Nanobody design against a HicB family antitoxin

The nanobody covers a largely acidic surface of strands and loops on its target, a type II toxin-antitoxin system HicB family antitoxin from Bacillota. All structures and binding effects described here are predicted by computation, and none is measured in a laboratory.

Target sequence, possibly one domain of the protein: MNYEYEADEDGRYAGSIEEIEYIVADGANLEELRANLTHHLMDYVNDYMNEYQRYFNASNTKKHAPYVLRILFEDDAESVASMLHGDAQLE

Starting nanobody: EVQLVESGGGLVQAGGSLGLSCSASGLDDIGFRMGWYRQAPGKQREFVARIYVSGLEIYADTVKGRFTISRDNAKNTVYLQMNSLKPEDTAVYYCSSRVLRRSSYWGQGTLVTVSS

Modelled complex:
Amino acid sequence: MNYEYEADEDGRYAGSIEEIEYIVADGANLEELRANLTHHLMDYVNDYMNEYQRYFNASNTKKHAPYVLRILFEDDAESVASMLHGDAQLE
Amino acid sequence: EVQLVESGGGLVQAGGSLGLSCSASGLDDIGFRMGWYRQAPGKQREFVARIYVSGLEIYADTVKGRFTISRDNAKNTVYLQMNSLKPEDTAVYYCSSRVLRRSSYWGQGTLVTVSS
Repeated sequence: MNYEYEADEDGRYAGSIEEIEYIVADGANLEELRANLTHHLMDYVNDYMNEYQRYFNASNTKKHAPYVLRILFEDDAESVASMLHGDAQLE
Repeated sequence: EVQLVESGGGLVQAGGSLGLSCSASGLDDIGFRMGWYRQAPGKQREFVARIYVSGLEIYADTVKGRFTISRDNAKNTVYLQMNSLKPEDTAVYYCSSRVLRRSSYWGQGTLVTVSS
């Protein structure tokens, strides 16, 4: 899975997961950003599985199911973080 | 269509308080930061406060300690509580929301007038 990120005028990094665009985070550096994206992704997977019928039957979140199921088999945050690859945006 | 709508502006005496709110509608993506800027007549727009989706708050030195920004991510709404208002706080206050890889979205503004 890939994430896009940018630095802003405050020196802060913001990013989102391309495959699940609702997952947005920020951090003081890229390491913190990646950790925060990982945490939010794991929270989303838990929420999705707890209410699977609601998420899978909604048109805007149905497409996330393959990615949610793939993350579901990971045991810890480091394993999930290893699946995230940064795509720097230079403007 | 994305729309940002500010509310809560008005006339207040110096030393008073005023609360602003800004609701975003039609925005599918969550803005990674929302904020408030202001523009007095004949002046450039200036930064007032911003808040990140993480909850980190950043303030301009001129308002620090007097203004408080907050956000409700579920409602896609940002708030500005303004205390100890001064005549120099008189301006049109603009809400903004920034989405990754896009220009910021701006509201139409709400006028705040602080009388002595």

Numbering is sequential along each chain and follows no antibody scheme. Each step makes replacements in the parent, the best nanobody so far, and is compared with it.

Step 1, S54T/L100Q, ranks far lower than the starting design. In the parent, CDR2 Ser54 hydrogen-bonds to target Asp26, and CDR3 Leu100 lies across target Glu4, Tyr5, Glu6, Ala14 and Gly15. Polar glutamine may suit that strand surface poorly, but the variant has no reliable placement to show this.

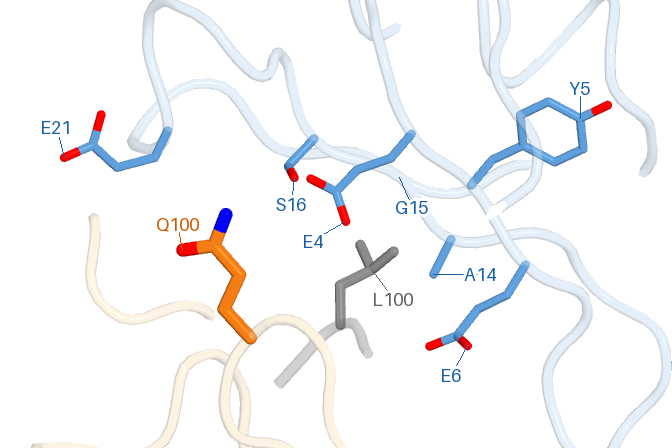
L100Q is shown near target Glu4, Tyr5, Glu6 and Ala14, with the old side chain gray, the new one orange and target residues blue. Only one of the repeated predictions is pictured each time, with dashes for its possible hydrogen bonds; the discussion ignores those that don't recur across predictions.

With I30L/I58V, step 2 ranks far lower. The parent's Ile30 in CDR1 only grazes target Tyr22 and Val24, while its Ile58 in CDR2 rests on target Asp10. The variant's pose is uncertain, and the old contacts do not explain why such mild replacements cost so much.

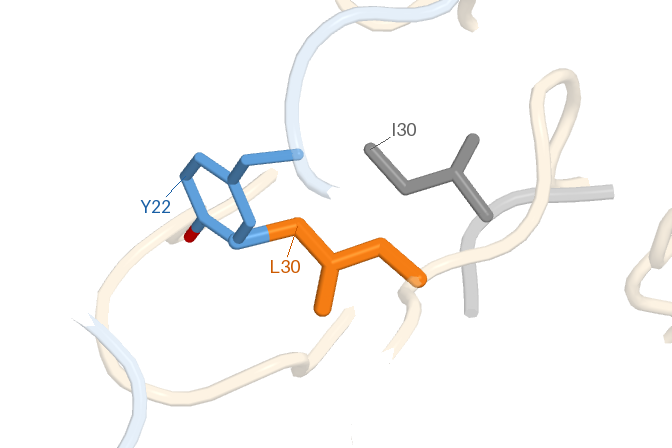
I30L is shown beside target Tyr22.

Step 3 makes R33Y/L56M and ranks much lower. Binder Arg33 in CDR1 forms salt bridges with target Asp8, Glu9 and Asp10, and binder Leu56 in CDR2 leans on target Arg12. The new contacts are unresolved, though losing a positive charge beside this acidic cluster is a plausible cost.

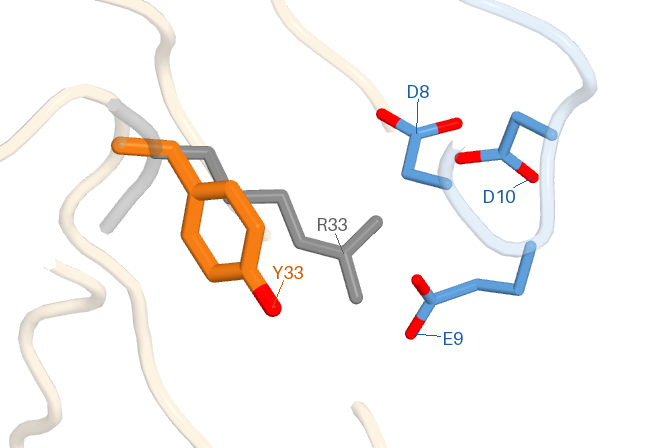
R33Y is shown with target Asp8, Glu9 and Asp10.

F32Y/R98Y ranks lower in step 4. The parent's Phe32 in CDR1 sits against target Glu6 and Ala14, and its Arg98 in CDR3 pairs with target Glu6 and Glu9. Tyrosine cannot reproduce those salt bridges, which may matter, but the variant is not placed with confidence.

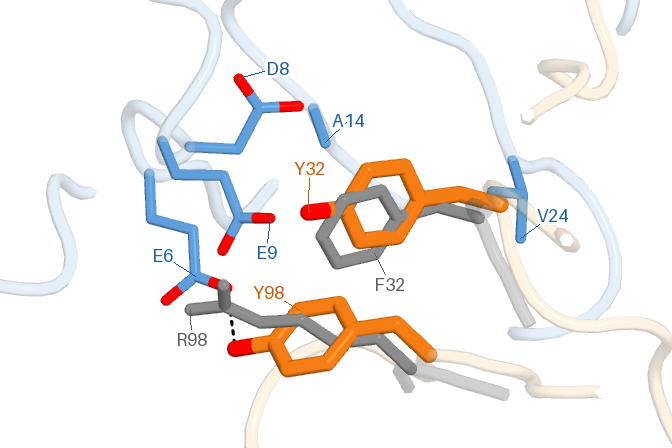
F32Y/R98Y is shown with target Glu6, Asp8, Glu9 and Ala14.

In step 5, R33M/R101K ranks far lower. The parent's Arg101 in CDR3 makes a salt bridge to target Glu4 and a backbone hydrogen bond to target Glu6. Lysine keeps that charge, whereas methionine removes the one facing the acidic cluster. Without a dependable pose, the blame cannot be divided.

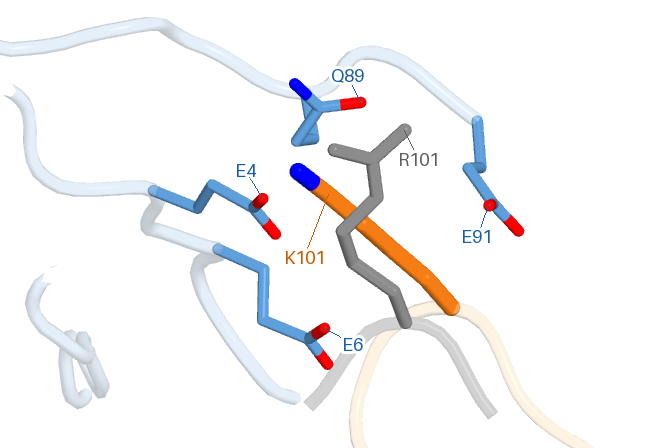
R101K is laid onto the parent's pose near target Glu4, Glu6 and Gln89.

Step 6, R50W/R101Y, also ranks far lower. Binder Arg50 in CDR2 forms salt bridges with target Glu9 and Asp10, so both replacements trade a paired charge for a bulky neutral ring. That seems a poor match for carboxylates, although where the rings would sit is unclear.

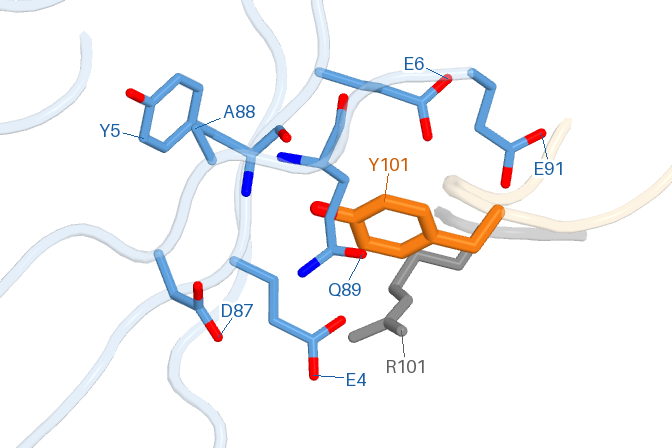
R101Y is overlaid on the parent's pose near target Glu4, Tyr5, Glu6 and Gln89.

Step 7 brings R50K/S54D, which ranks lower. Lysine keeps the charge facing target Glu9 and Asp10 but lacks arginine's broad hydrogen-bonding group, and aspartate puts a short acid where serine bonds to target Asp26. Either could hurt, and the modelled complex is too uncertain to say which.

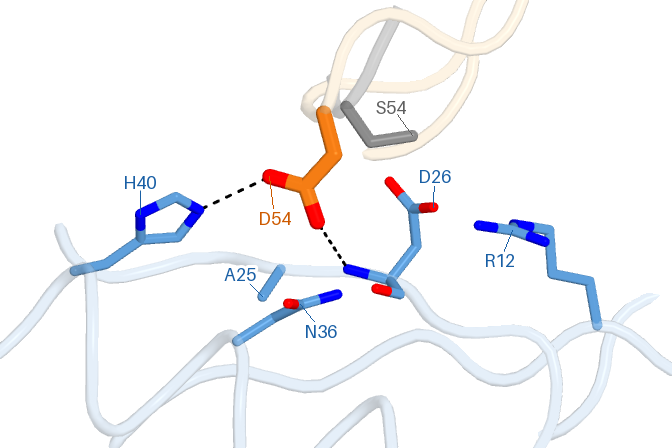
S54D is shown with target Arg12, Asp26, Asn36 and His40.

I30V/R50L, in step 8, ranks much lower. Valine trims a side chain with little target contact, while leucine cannot form the salt bridges to target Glu9 and Asp10. No trustworthy pose emerges, so the lost charge is only a likely explanation.

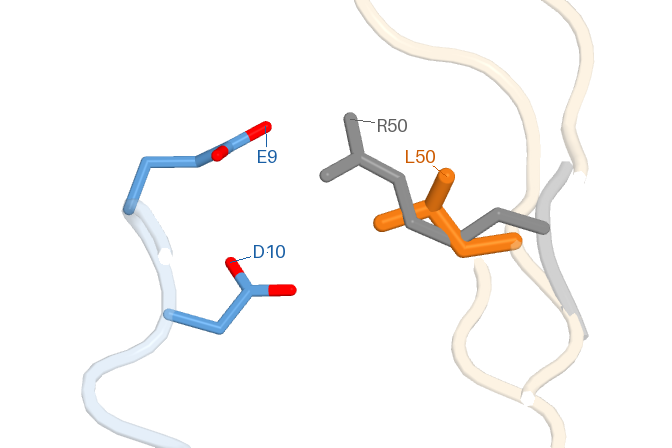
R50L is shown beside target Glu9 and Asp10.

Step 9 combines F32A/R33Y and ranks lower. It removes the ring that meets target Glu6 and Ala14, along with the charge facing the acidic cluster. Both losses could contribute, but the variant's own contacts remain unknown.

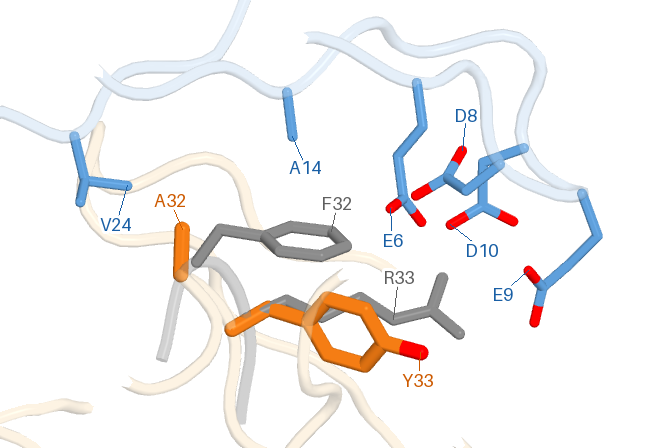
F32A/R33Y is laid onto the parent's pose near target Glu6, Asp8, Glu9, Asp10 and Ala14.

With D29Q/F32Y, step 10 ranks far higher. In CDR1, Asp29 only brushes target Glu21, whereas Gln29 hydrogen-bonds to target Ser16 and the backbone of target Glu21 and rests on target Val24. Binder Tyr32 keeps the old ring contacts, touches target Asp8 and adds a hydrogen bond to target Glu6. Binder Ile30 also settles onto target Val24, and binder Val53 gains a backbone hydrogen bond to target Asp26. Neutral hydrogen-bond donors plausibly suit this acidic surface, though neither replacement is isolated. F32Y also appears in step 4, which suggests that R98Y is the liability there. Both replacements are carried forward in the new parent.

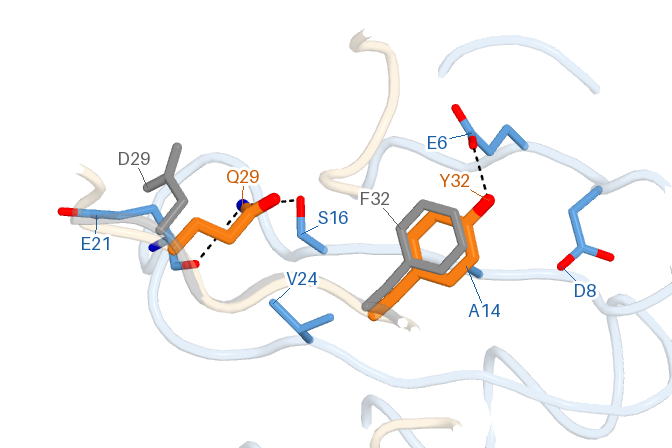
D29Q/F32Y is shown with target Glu6, Ala14, Ser16, Glu21 and Val24.

Step 11, D28Y/L100R, ranks lower than this parent. Tyrosine at CDR1 position 28 removes a negative charge near target Glu21 and meets target Tyr22. Binder Arg100, however, only skims target Glu4, Ser16 and Glu18, where leucine lies snugly across the strands, and binder Gln29 loses its contacts. The lost fit seems to outweigh any benefit from a more positive charge.

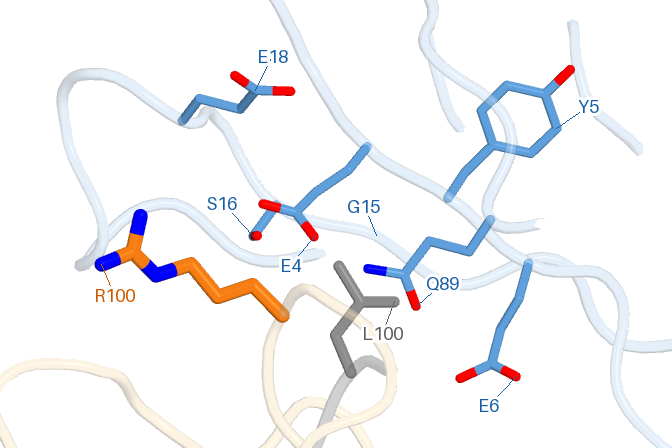
L100R is shown near target Glu4, Glu6, Ser16 and Glu18.

V53L/S54E ranks higher in step 12. In CDR2, Leu53 keeps valine's contact with target Val24 and its backbone hydrogen bond to target Asp26, but no longer meets target Ala25. Binder Glu54 retains the backbone bond to target Asp26 and gives up serine's side-chain bond, reaching instead to a helix, where it touches target Asn36 and hydrogen-bonds to target His40. That reach may offset the like charge near target Asp26, although the leucine could share the credit. Both replacements join the parent.

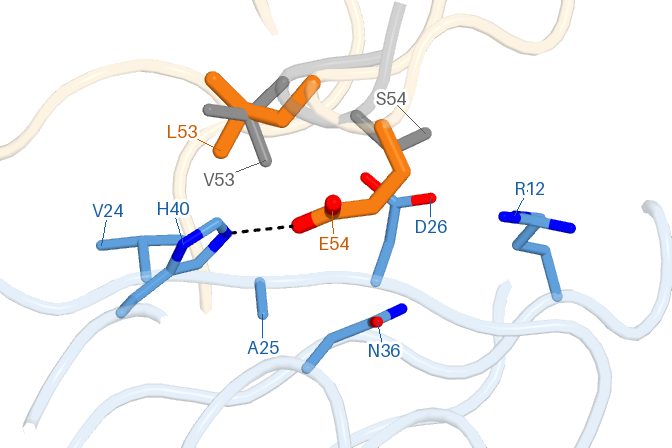
V53L/S54E is shown with target Val24, Asp26, Asn36 and His40.

Step 13 makes Y52K/L56F and ranks far lower. The parent's Tyr52 in CDR2 hydrogen-bonds to target Asp8 and Asp10 and lies against target Arg12 and Asp26. Lysine forms salt bridges with target Asp8 and Asp10 but brings its charge close to target Arg12, which binder Phe56 contacts as leucine does. Binder Arg33 loses its bridges to those same aspartates, and binder Arg98 its bridge to target Glu9. The added charge may compete with existing pairs.

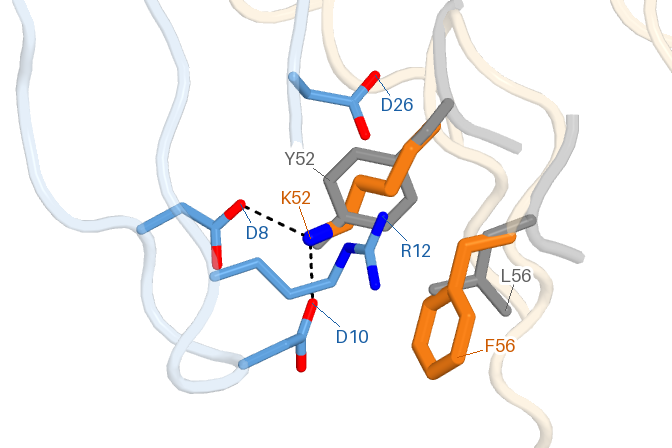
Y52K/L56F is shown with target Asp8, Asp10, Arg12 and Asp26.

In step 14, Q29S/R33M ranks much lower. Binder Ser29 makes no lasting contact, probably being too short to reach target Ser16 and Glu21. Binder Met33 merely grazes target Asp8 and Glu9 in place of arginine's salt bridges. Target Glu6 also loses its packing against binder Tyr32 and its salt bridge with binder Arg98.

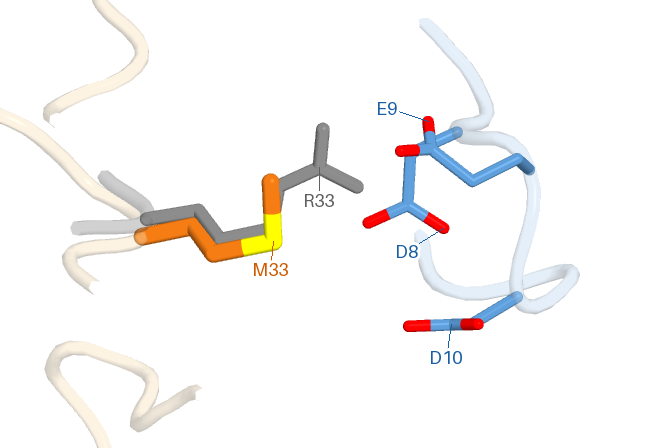
R33M is shown with target Asp8, Glu9 and Asp10.

Step 15, Y52P/R101T, ranks far lower. Proline keeps only the contact with target Arg12, and threonine only that with target Gln89. Binder Arg102 takes over the backbone bond to target Glu6, and binder Leu53 meets target Ala25. These gains apparently cannot compensate, especially as binder Ile30 leaves target Val24, and binder Arg33 and Arg50 lose bridges to target Asp8 and Glu9, respectively.

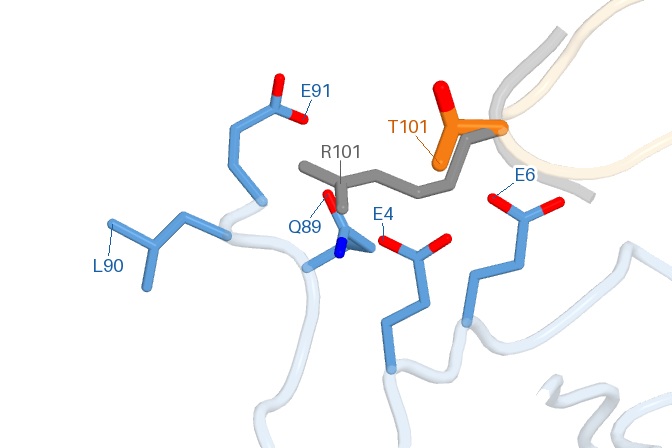
R101T is shown near target Glu4, Glu6 and Gln89.

Y52D/R98G ranks far lower in step 16. Aspartate replaces a hydrogen-bond donor beside target Asp8 and Asp10, and glycine removes the side chain that pairs with target Glu6 and Glu9. Repulsion and lost attraction are plausible causes, but the variant cannot be placed reliably.

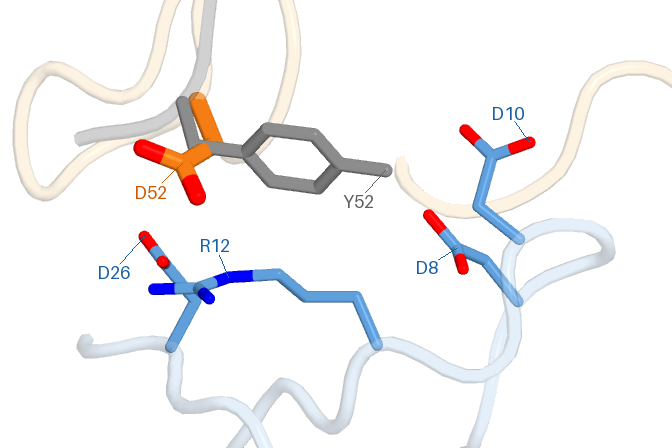
Y52D is overlaid on the parent's pose near target Asp8, Asp10, Arg12 and Asp26.

With Y32H/E54R, step 17 ranks much lower. Histidine may not reproduce tyrosine's hydrogen bond to target Glu6, and arginine may fit poorly by target His40, despite complementing target Asp26 in charge. The pose is too doubtful to confirm either idea.

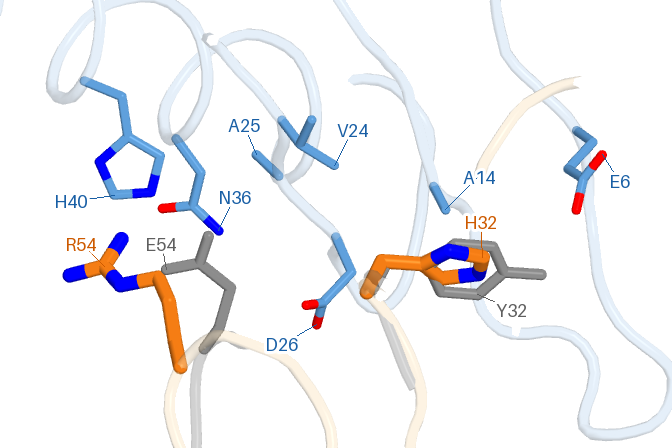
Y32H/E54R is laid onto the parent's pose near target Glu6, Ala14, Asp26 and His40.

Step 18 makes R33T/E54Q and ranks far lower. Threonine lacks the length and charge to bridge target Asp8, Glu9 and Asp10, while glutamine neutralizes the side chain that bonds to target His40. The new contacts are uncertain, and either replacement may contribute.

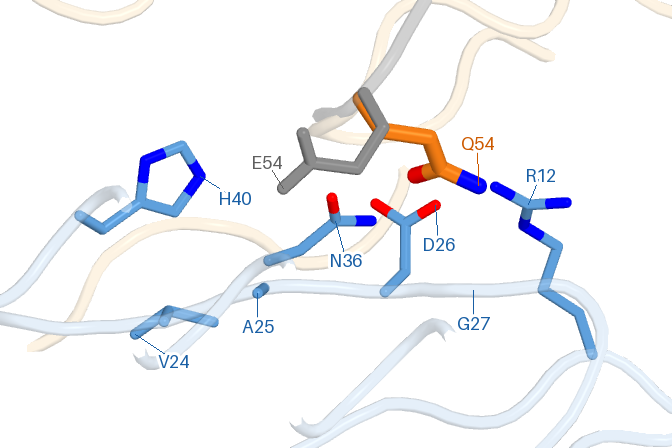
E54Q is overlaid on the parent's pose near target Asp26, Asn36 and His40.

The best design is the one from step 12, carrying D29Q/F32Y/V53L/S54E. It ranks far higher than the start, and its interface is predicted with moderate confidence.

Final nanobody: EVQLVESGGGLVQAGGSLGLSCSASGLDQIGYRMGWYRQAPGKQREFVARIYLEGLEIYADTVKGRFTISRDNAKNTVYLQMNSLKPEDTAVYYCSSRVLRRSSYWGQGTLVTVSS

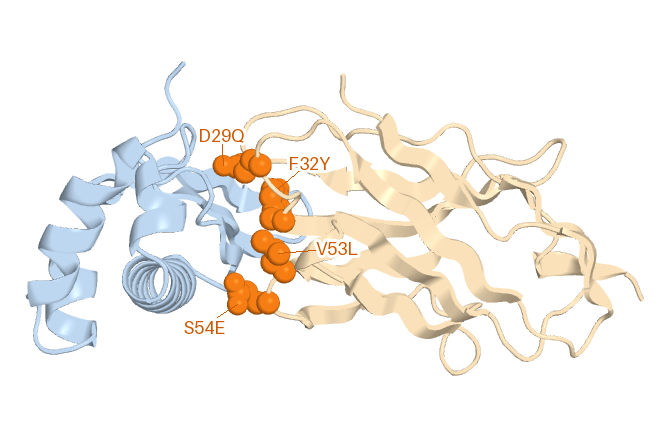
The whole final complex is shown with the target pale blue, the binder pale orange and side chains that differ from the start as orange spheres.

The predictions favor a binder that meets the target's acids with well-placed arginines: binder Arg33 and Arg50 at the cluster from target Asp8 to Asp10, binder Arg98 at target Glu6 and Glu9, and binder Arg101 at target Glu4. Every variant lacking one ranks lower, although replacements always come in pairs, so individual contributions are inferred. Around these charges, the favored binder has long, neutral hydrogen-bonding side chains in Gln29, Tyr32 and Tyr52, and nonpolar ones in Ile30, Leu53 and Leu100 against the strands. Its Glu54 reaches target His40 while keeping a backbone bond to target Asp26. The predictions argue against removing the arginines, shortening the hydrogen-bonding side chains, or adding positive charge simply because the target is acidic, since variants that do so at binder positions 52, 54 and 100 all rank lower.